# Minibinder design against a bacterial flavin reductase like domain-containing protein

Target sequence: MTNTELGPEALSIDERTQFRQAVSQFATGIAVVSVQAENTAEVHGMTINSFTSVSLDPPTVLISLKSGRTHGLIRNHLRFGVSVLHDEQVGLSALFSGKAPADSRPEFVVPNHSPVLRSALAWFECEVQQQVDIHDHTLFIARVTASGCVQGAPLLFFSSRYHRRQSWS

Starting binder: SDDELAGDPDTYTVVFDMNPEFTYGYTEAEKRAAAESTAEAGLPAAKKPAEGYKRIRIVVDYDDKLVILIHRQN

Structure prediction before any mutation:
């Protein structure tokens, strides 16, 4: 680069920053991946937007998780839950959220083997079939053993911001 | 310390790992506020599975820092 971006804060563009900006143009829902720690009642979860439906028959999904507590438990337990977030039942933006009334908040339940949020827009119980380690992430490809959904509006993520149906126009 | 209740049999624990994808470009104060909001939102989600426990412990990990919320059950 022979010229600096001109302005009060002349800035260089980081390739990592440019990649994140480009990826943020792919609008997604938001989900929570959750797993119960072995031999405890402790639940671990992580918010993701890396959920993809892979196959309808057999029903198969993919998630990408960074190394960490939830990742490690899934690697060992080979089971996890996914809960797609509803726009009104989980306050996720610290800058704009108030608390939802307590009786409208989701709670963890275990339909058969993995924790999911009871009031989620959609939920999936998953058994890992394959895992592929890629840098600091693992792709977990998993068979869906049970799922459900309700009517409602999703919490959306686009341009690095949370969006609700009411604010989308 | 913040971890004195880790492993306590009378405490029900939920651990949330904040994904940095959702806080890209946030200041440290904004990340901490998001983690605090996440912890508060997690408390209702834990109430039913924590029946029978004396305490609920919600841990939110962001950038290897913790926000911990402790709620004593009636």
């Amino acid at each position: 680069m022979t010229n600096t971006e001109l302005g009060p804060e002349a800035l260089s563009i980081d390739e990592r920053t440019q990649f994140r900006q480009a990826v943020s143009q792919f609008a997604t829902g938001i989900a929570v991946v959750s797993v119960q720690a072995e031999n405890t009642a402790e639940v671990h979860g992580m918010t993701i937007n890396s959920f993809t439906s892979v196959s309808l028959d057999p029903p198969t999904v993919l998630i990408s998780l960074k190394s960490g507590r939830t990742h490690g438990l899934i690697r060992n337990h080979l089971r996890f839950g996914v809960s797609v977030l509803h726009d009104e039942q989980v306050g996720l933006s610290a800058l704009f959220s108030g608390k939802a009334p307590a009786d409208s908040r989701p709670e963890f339940v275990v339909p058969n083997h993995s924790p999911v949020l009871r009031s989620a827009l959609a939920w999936f119980e998953c058994e890992v079939q394959q895992q592929v380690d890629i840098h600091d992430h693992t792709l977990f490809i998993a068979r869906v053993t049970a799922s459900g959904c309700v009517q409602g509006a999703p919490l959306l993520f686009f341009s690095s911001r949370y969006h609700r149906r009411q604010s989308w126009s | 310390s913040d971890d004195e209740l880790a492993g306590d049999p009378d405490t029900y624990t939920v651990v949330f790992d904040m994904n940095p994808e959702f806080t890209y470009g946030y200041t440290e104060a904004e990340k901490r506020a998001a983690a605090e909001s996440t912890a508060e939102a997690g408390l209702p989600a834990a109430k039913k599975p924590a029946e029978g426990y004396k305490r609920i412990r919600i841990v939110v990990d962001y950038d290897d820092k913790l926000v911990i919320l402790i709620h004593r059950q009636n």

All structures and outcomes described here were computed, not measured.

## 1. F22Y + A33E + A34W

Introduced into the starting design, the first reference, F22Y + A33E + A34W produced a loss in predicted binding. Binder loop residue F22 had nestled among target I30, T47, I48, N49, F157 and Y162, while binder helix residues A33 and A34 had little or no contact. A hydroxyl may be unwelcome in that largely hydrophobic pocket, but the mutant could not be placed reliably, and no change was isolated.

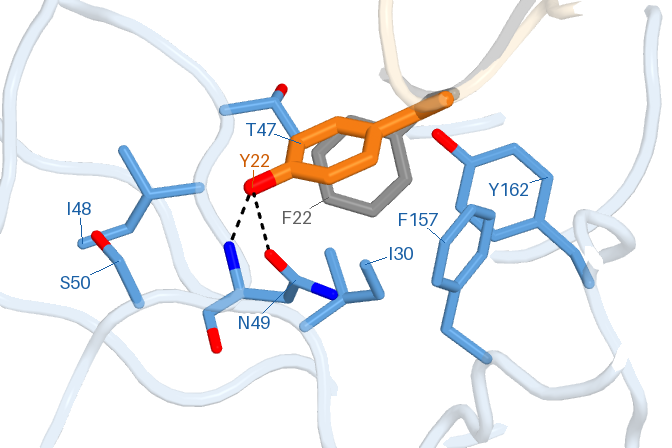
F22Y beside target I30, T47, I48, N49, F157 and Y162, with the old side chain gray, the new one orange and the target's residues blue. Dashes in these pictures mark polar contacts in a single prediction; the discussion ignores those that don't recur across predictions.

## 2. A41D

The A41D mutant was classified as strongly affinity-reducing in the prediction. A41, on the binder's helix, had only grazed target G91, and with aspartate no convincing complex emerged. A charge may be costly in a spot so close to the target's surface.

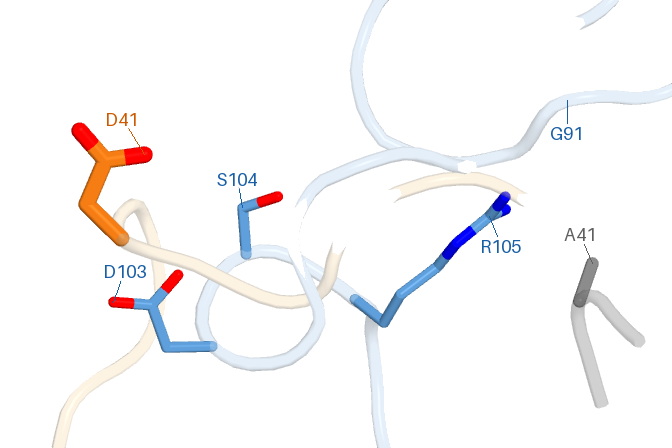
A41D laid onto the earlier design's pose, near target G91, D103, S104 and R105.

## 3. Y24I + E30N + E40Y

With Y24I + E30N + E40Y, predicted binding came out far weaker than for the reference. Binder loop residue Y24 had hydrogen-bonded to target T17 and leaned on target R20; neither helix glutamate had a lasting contact. Isoleucine cannot form that hydrogen bond, but the mutant's placement was too uncertain to reveal the cause.

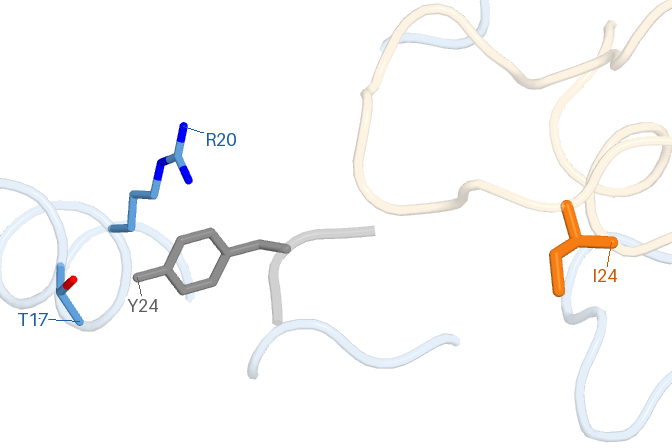
Y24I laid onto the earlier design's pose, beside target T17 and R20.

## 4. S37R

Carrying S37R, the binder was improved in predicted binding and became the reference. On the binder's helix, serine had brushed target G91 and S97, and arginine only brushed target L95. Elsewhere, binder T13 gained a backbone hydrogen bond and binder Y53 a packing contact, both with target A41, while binder F22 lost target Y162. The benefit may therefore have come from a shift in how the binder sat.

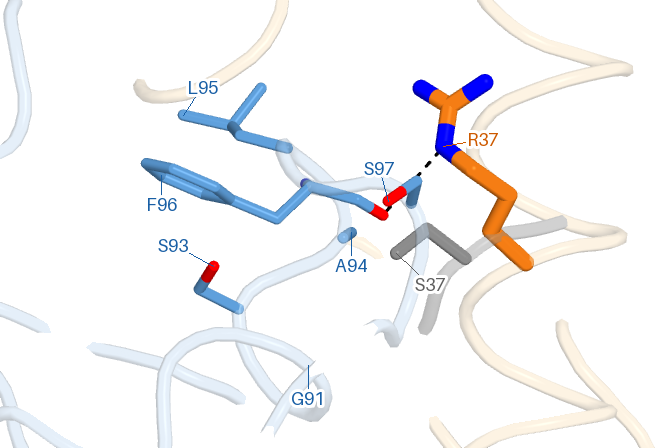
S37R beside target G91, A94, L95 and S97.

## 5. V15T + F16Y + K48R

V15T + F16Y + K48R was predicted to be unfavorable for binding. On the binder's first strand, T15 kept the backbone bonds to target V43 and G45 but lost the packing on target E42. Y16 stayed on target F108 and traded target G45 for L92. On the binder's helix, R48 added a salt bridge to its contact with target E107 but approached the like charge of target R118. Either that repulsion or the more polar strand could have outweighed the bridge.

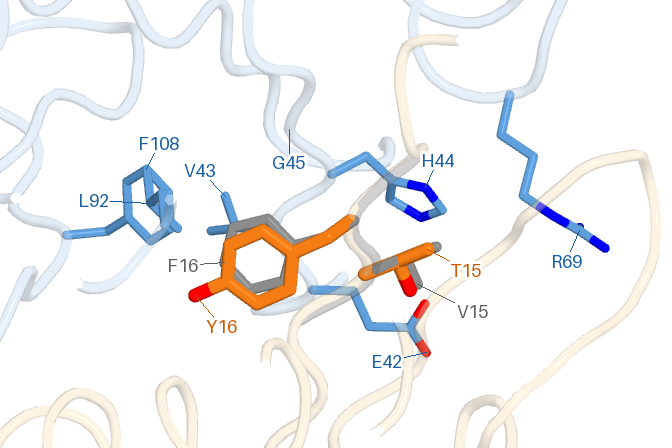
V15T and F16Y among target E42, V43, H44, G45, L92 and F108.

## 6. N19D

Introduced into the reference, N19D produced no net change in modelled binding and was not kept. This binder loop residue still rested on target M46 but lost its hydrogen bond to the backbone of target T47, which suggests that the bond contributed little.

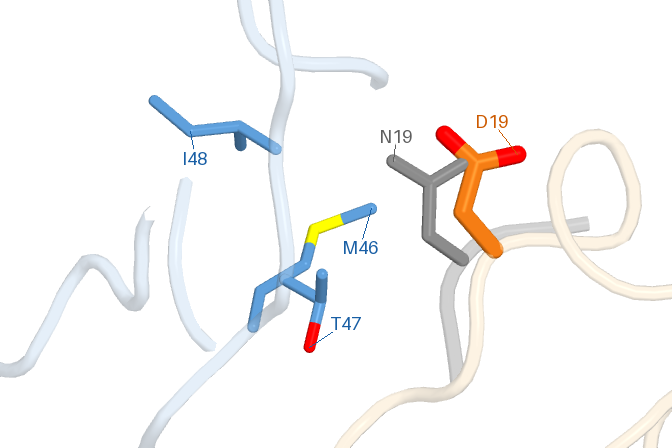
N19D beside target M46, T47 and I48.

## 7. D17N

The prediction classified the D17N mutant as affinity-reducing. D17, on the binder's first strand, had hydrogen-bonded to target T70 and to the backbone of target R69 and T70. Asparagine kept the T70 side-chain bond and the pairing with target G45, but lost the bonds to the R69 and T70 backbone and the packing on target M46. Binder T13 also lost its bond to target A41. A carboxylate probably suits this site because both its oxygens accept hydrogen bonds and target R69 is positive.

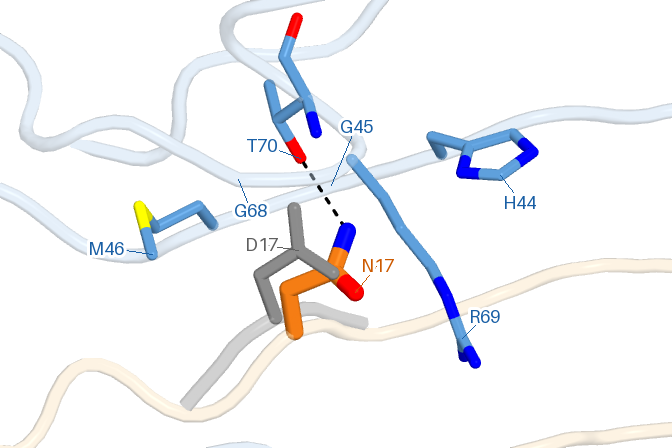
D17N beside target G45, M46, R69 and T70.

## 8. Y12F + V15I + D17E

With Y12F + V15I + D17E, computed binding came out far stronger, and this mutant became the reference. All these changes lay on the binder's first strand. F12 extended its packing from target A41 to V43, and I15 kept the backbone pairing and target H44, though not E42. E17 preserved the aspartate's hydrogen bonds and also reached target G68. Binder F22 regained target Y162. Better hydrophobic packing and a longer acid are both plausible contributors, but they were not separated.

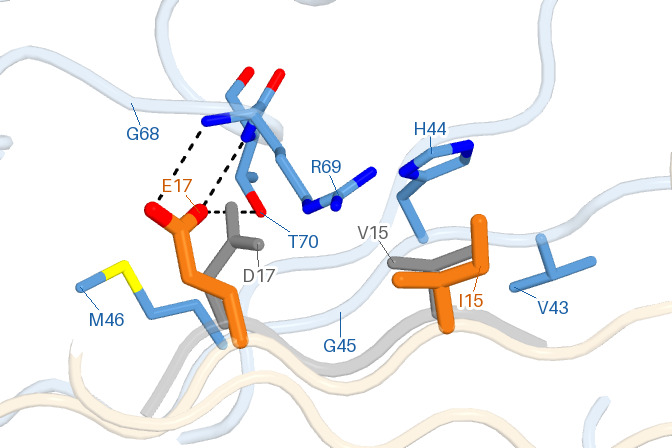
D17E and V15I along target V43, H44, G45, M46, G68, R69 and T70.

## 9. I15L + E17L + R37Q

Carrying I15L + E17L + R37Q, the binder was impaired in predicted binding. Binder L15 kept the strand pairing and added target R69. Binder L17 retained only target G45 and M46, its side chain being unable to hydrogen-bond to target R69 or T70. Binder R37 had by now settled on target L92, whereas glutamine found no steady partner. Removing the acid was a likely cause, in line with D17N, though the other changes may have contributed.

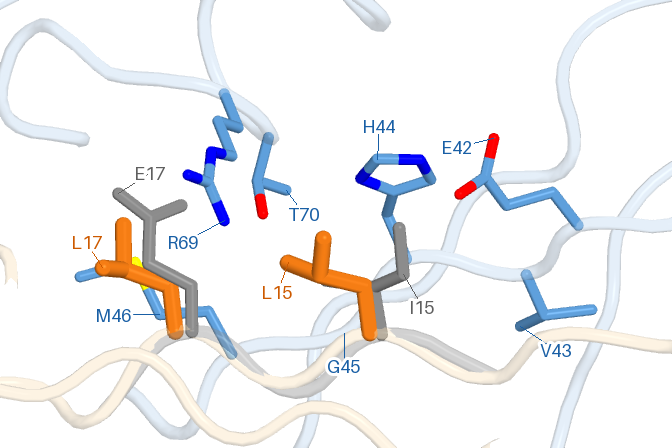
E17L and I15L beside target V43, H44, G45, M46, R69 and T70.

## 10. I15L + F22W + L66M

I15L + F22W + L66M was highly unfavorable for modelled binding. Binder L15 again added target R69, which position 66, on the binder's third strand, only skimmed before and after. Binder W22 gained a hydrogen bond to the backbone of target T47 but lost target I30 and Y162, and binder A41 moved from target F96 to G91. The larger ring may have fitted the pocket poorly, although leucine, less suited to strands than isoleucine, could share the blame.

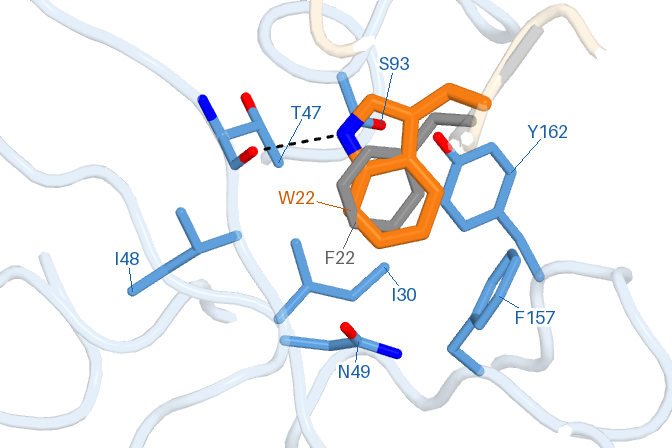
F22W among target I30, T47, I48, N49, F157 and Y162.

## 11. F16W

Introduced into the reference, F16W produced no net change in predicted binding and was set aside. Phenylalanine on the binder's strand had packed against target F108; tryptophan also reached target V32, G45 and L92. Binder E21, Y26 and R37 picked up contacts too, but binder F22 lost target Y162 and binder A41 lost target F96. The gains and losses may have cancelled.

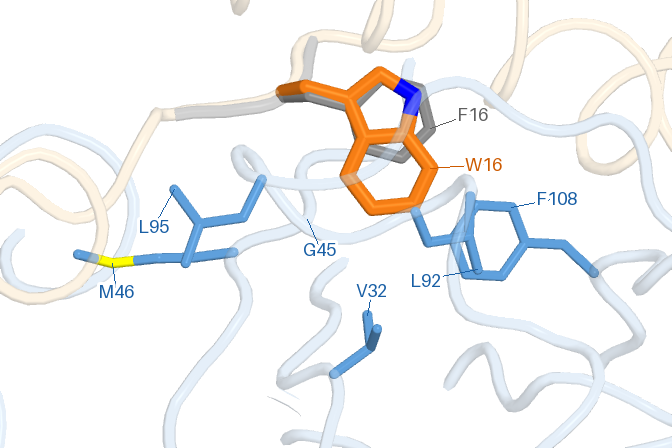
F16W among target V32, G45, L92 and F108.

## 12. T13I + F16W + E17Y

The T13I + F16W + E17Y mutant was classified as sharply affinity-reducing by the modelling. On the binder's strand, I13 kept the threonine's contacts, and W16 added target V32 and G45. Y17 hydrogen-bonded to target H44, giving up the bonds to target R69 and T70. Packing was also lost between binder D61 and target R69, binder F22 and target Y162, and binder A41 and target F96. Since F16W alone had been neutral and I13 altered little, replacing the acid was the likeliest cause.

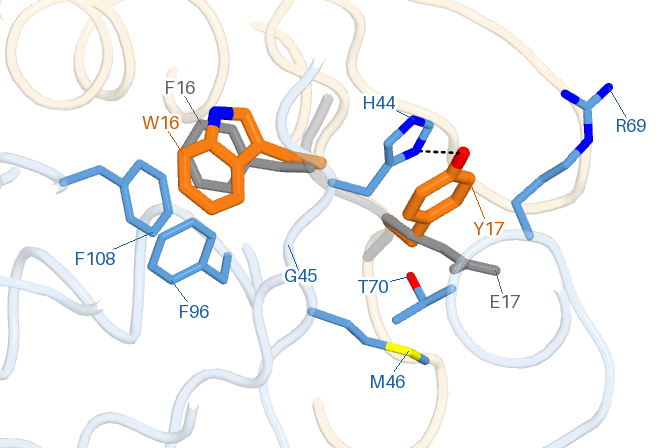
E17Y and F16W beside target H44, G45, M46, R69, T70 and F108.

## 13. A41V

With A41V, predicted binding came out about equal to the reference, which stayed in place. Alanine on the binder's helix had packed against target F96; valine instead met target G91, L92 and A94. The position apparently tolerated a modest nonpolar side chain, unlike the earlier aspartate.

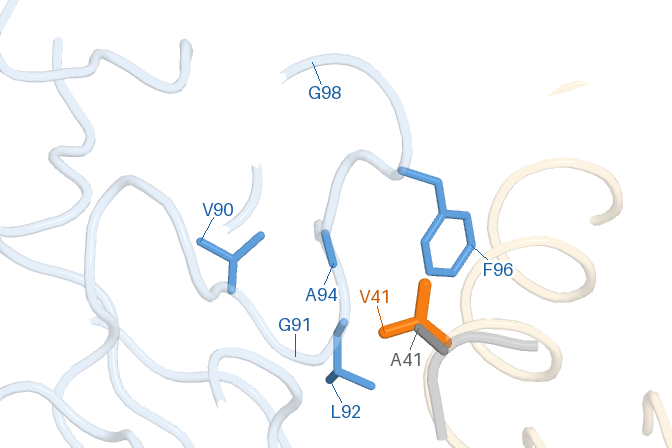
A41V beside target G91, L92, A94 and F96.

## 14. F16W + G42L + I68V

Carrying F16W + G42L + I68V, the binder was improved in computed binding and became the reference. Binder W16 exchanged target F108 for V32, G45 and M46. On the binder's helix, G42 had hardly reached target F96, whereas leucine packed against target L92, and binder A45 gained target P106. Position 68, on the binder's third strand, had no steady contact either way. Leucine may have filled a hydrophobic gap and steadied the helix, but it was never tested without the other changes.

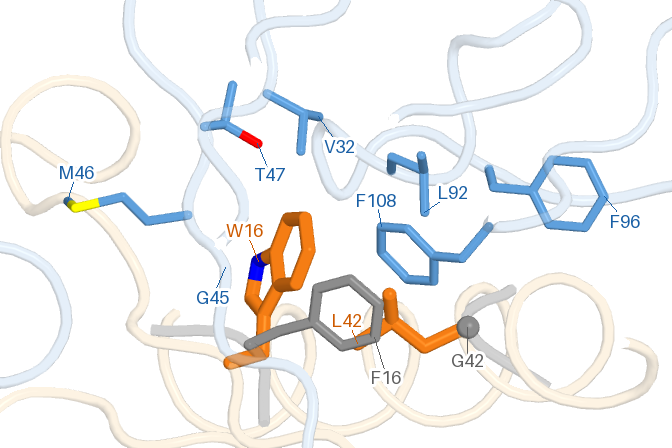
F16W and G42L among target V32, G45, M46, L92, F96 and F108.

## 15. Y24H

Y24H had no appreciable effect on predicted binding and was not adopted. Histidine in the binder's loop lay against target R20 as tyrosine had, so the smaller ring seemed sufficient.

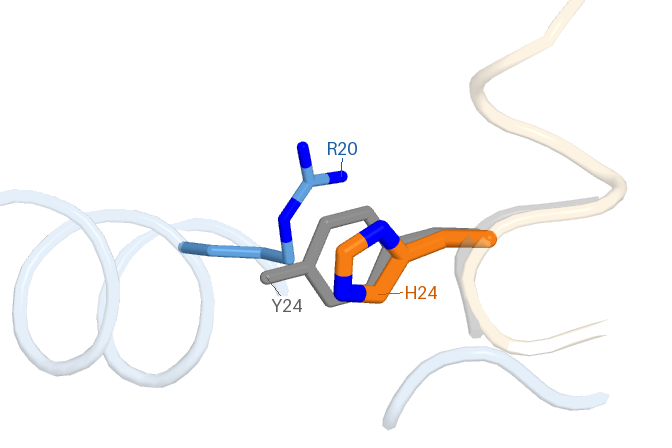
Y24H beside target R20.

## 16. P44G

Introduced into the reference, P44G produced no net change in computed binding and was not retained. Both residues, on the binder's helix, made only glancing contact with target P106. Binder W16, A34 and A41 gained target F108, A94 and L92 respectively, while binder E17 lost target M46. The proline itself appeared to add little.

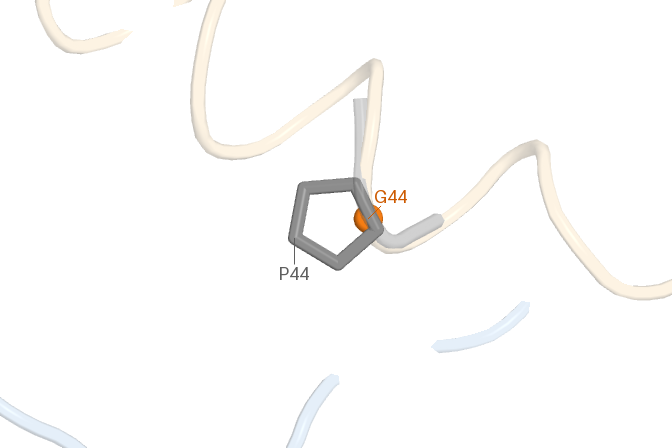
P44G, with no target residue close enough to be drawn.

## 17. T11R + F12E + E17D

The T11R + F12E + E17D mutant was classified as strongly affinity-reducing in the prediction, with no dependable binding arrangement. On the binder's strand, T11 had grazed target A41, F12 had covered target A41 and V43, and E17 had bonded to target R69 and T70. Aspartate had made those bonds in earlier designs, so a charge replacing hydrophobic F12 was a stronger suspect, though an unproven one.

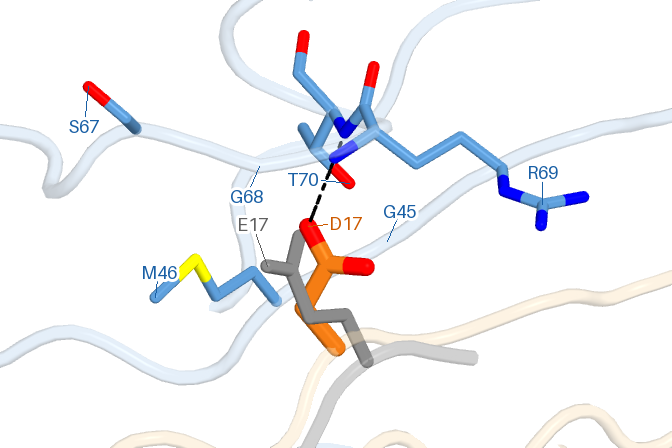
E17D near target G45, M46, G68, R69 and T70.

## 18. Y24R

With Y24R, modelled binding came out about equal to the reference, and the change was not kept. Arginine in the binder's loop still packed against target R20 despite their like charges, perhaps because solvent softened the repulsion.

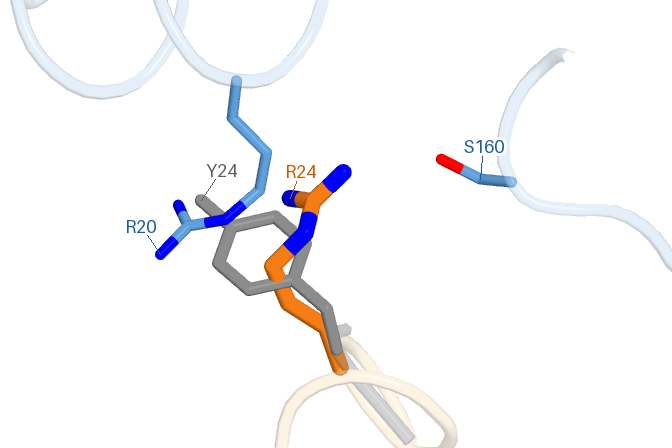
Y24R near target R20 and S160.

## The final design

The best design was mutant 14, carrying Y12F + V15I + F16W + D17E + S37R + G42L + I68V. Its interface was modelled with confidence, and it was predicted to bind far better than the start.

Final binder: SDDELAGDPDTFTVIWEMNPEFTYGYTEAEKRAAAERTAEALLPAAKKPAEGYKRIRIVVDYDDKLVVLIHRQN

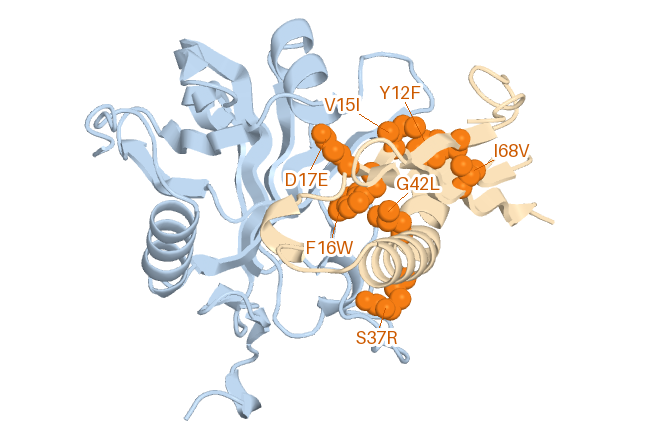
The whole final complex, with the target pale blue, the binder pale orange and the side chains that differ from the start as orange spheres.

## What the predictions favor

The predictions favored a binder strand paired through positions 13, 15 and 17 with the backbone of target A41, V43 and G45. The best designs lined it with hydrophobic side chains: F12 over target A41 and V43, I15 against target H44, and phenylalanine or tryptophan at 16. Binder position 17 called for an acid, glutamate in the best design, to hydrogen-bond to target R69 and T70, with binder D61 forming a salt bridge to the same arginine. Binder F22 filled the pocket around target I30, I48, F157 and Y162.

On the binder's helix, the favored set was arginine at 37, a small nonpolar residue at 41 and, less certainly, leucine at 42 against target L92. Binder A45 and K48 held the target's P106–F108 loop throughout the leading designs. Binder positions 19, 24 and 44 accepted the single changes tried without predicted gain.

The clearest things to avoid were an acid at binder position 41 and loss of the acid at 17. A charge at 12, threonine or leucine at 15, and tyrosine or tryptophan at 22 also deserve caution, though they appeared only in combined mutants.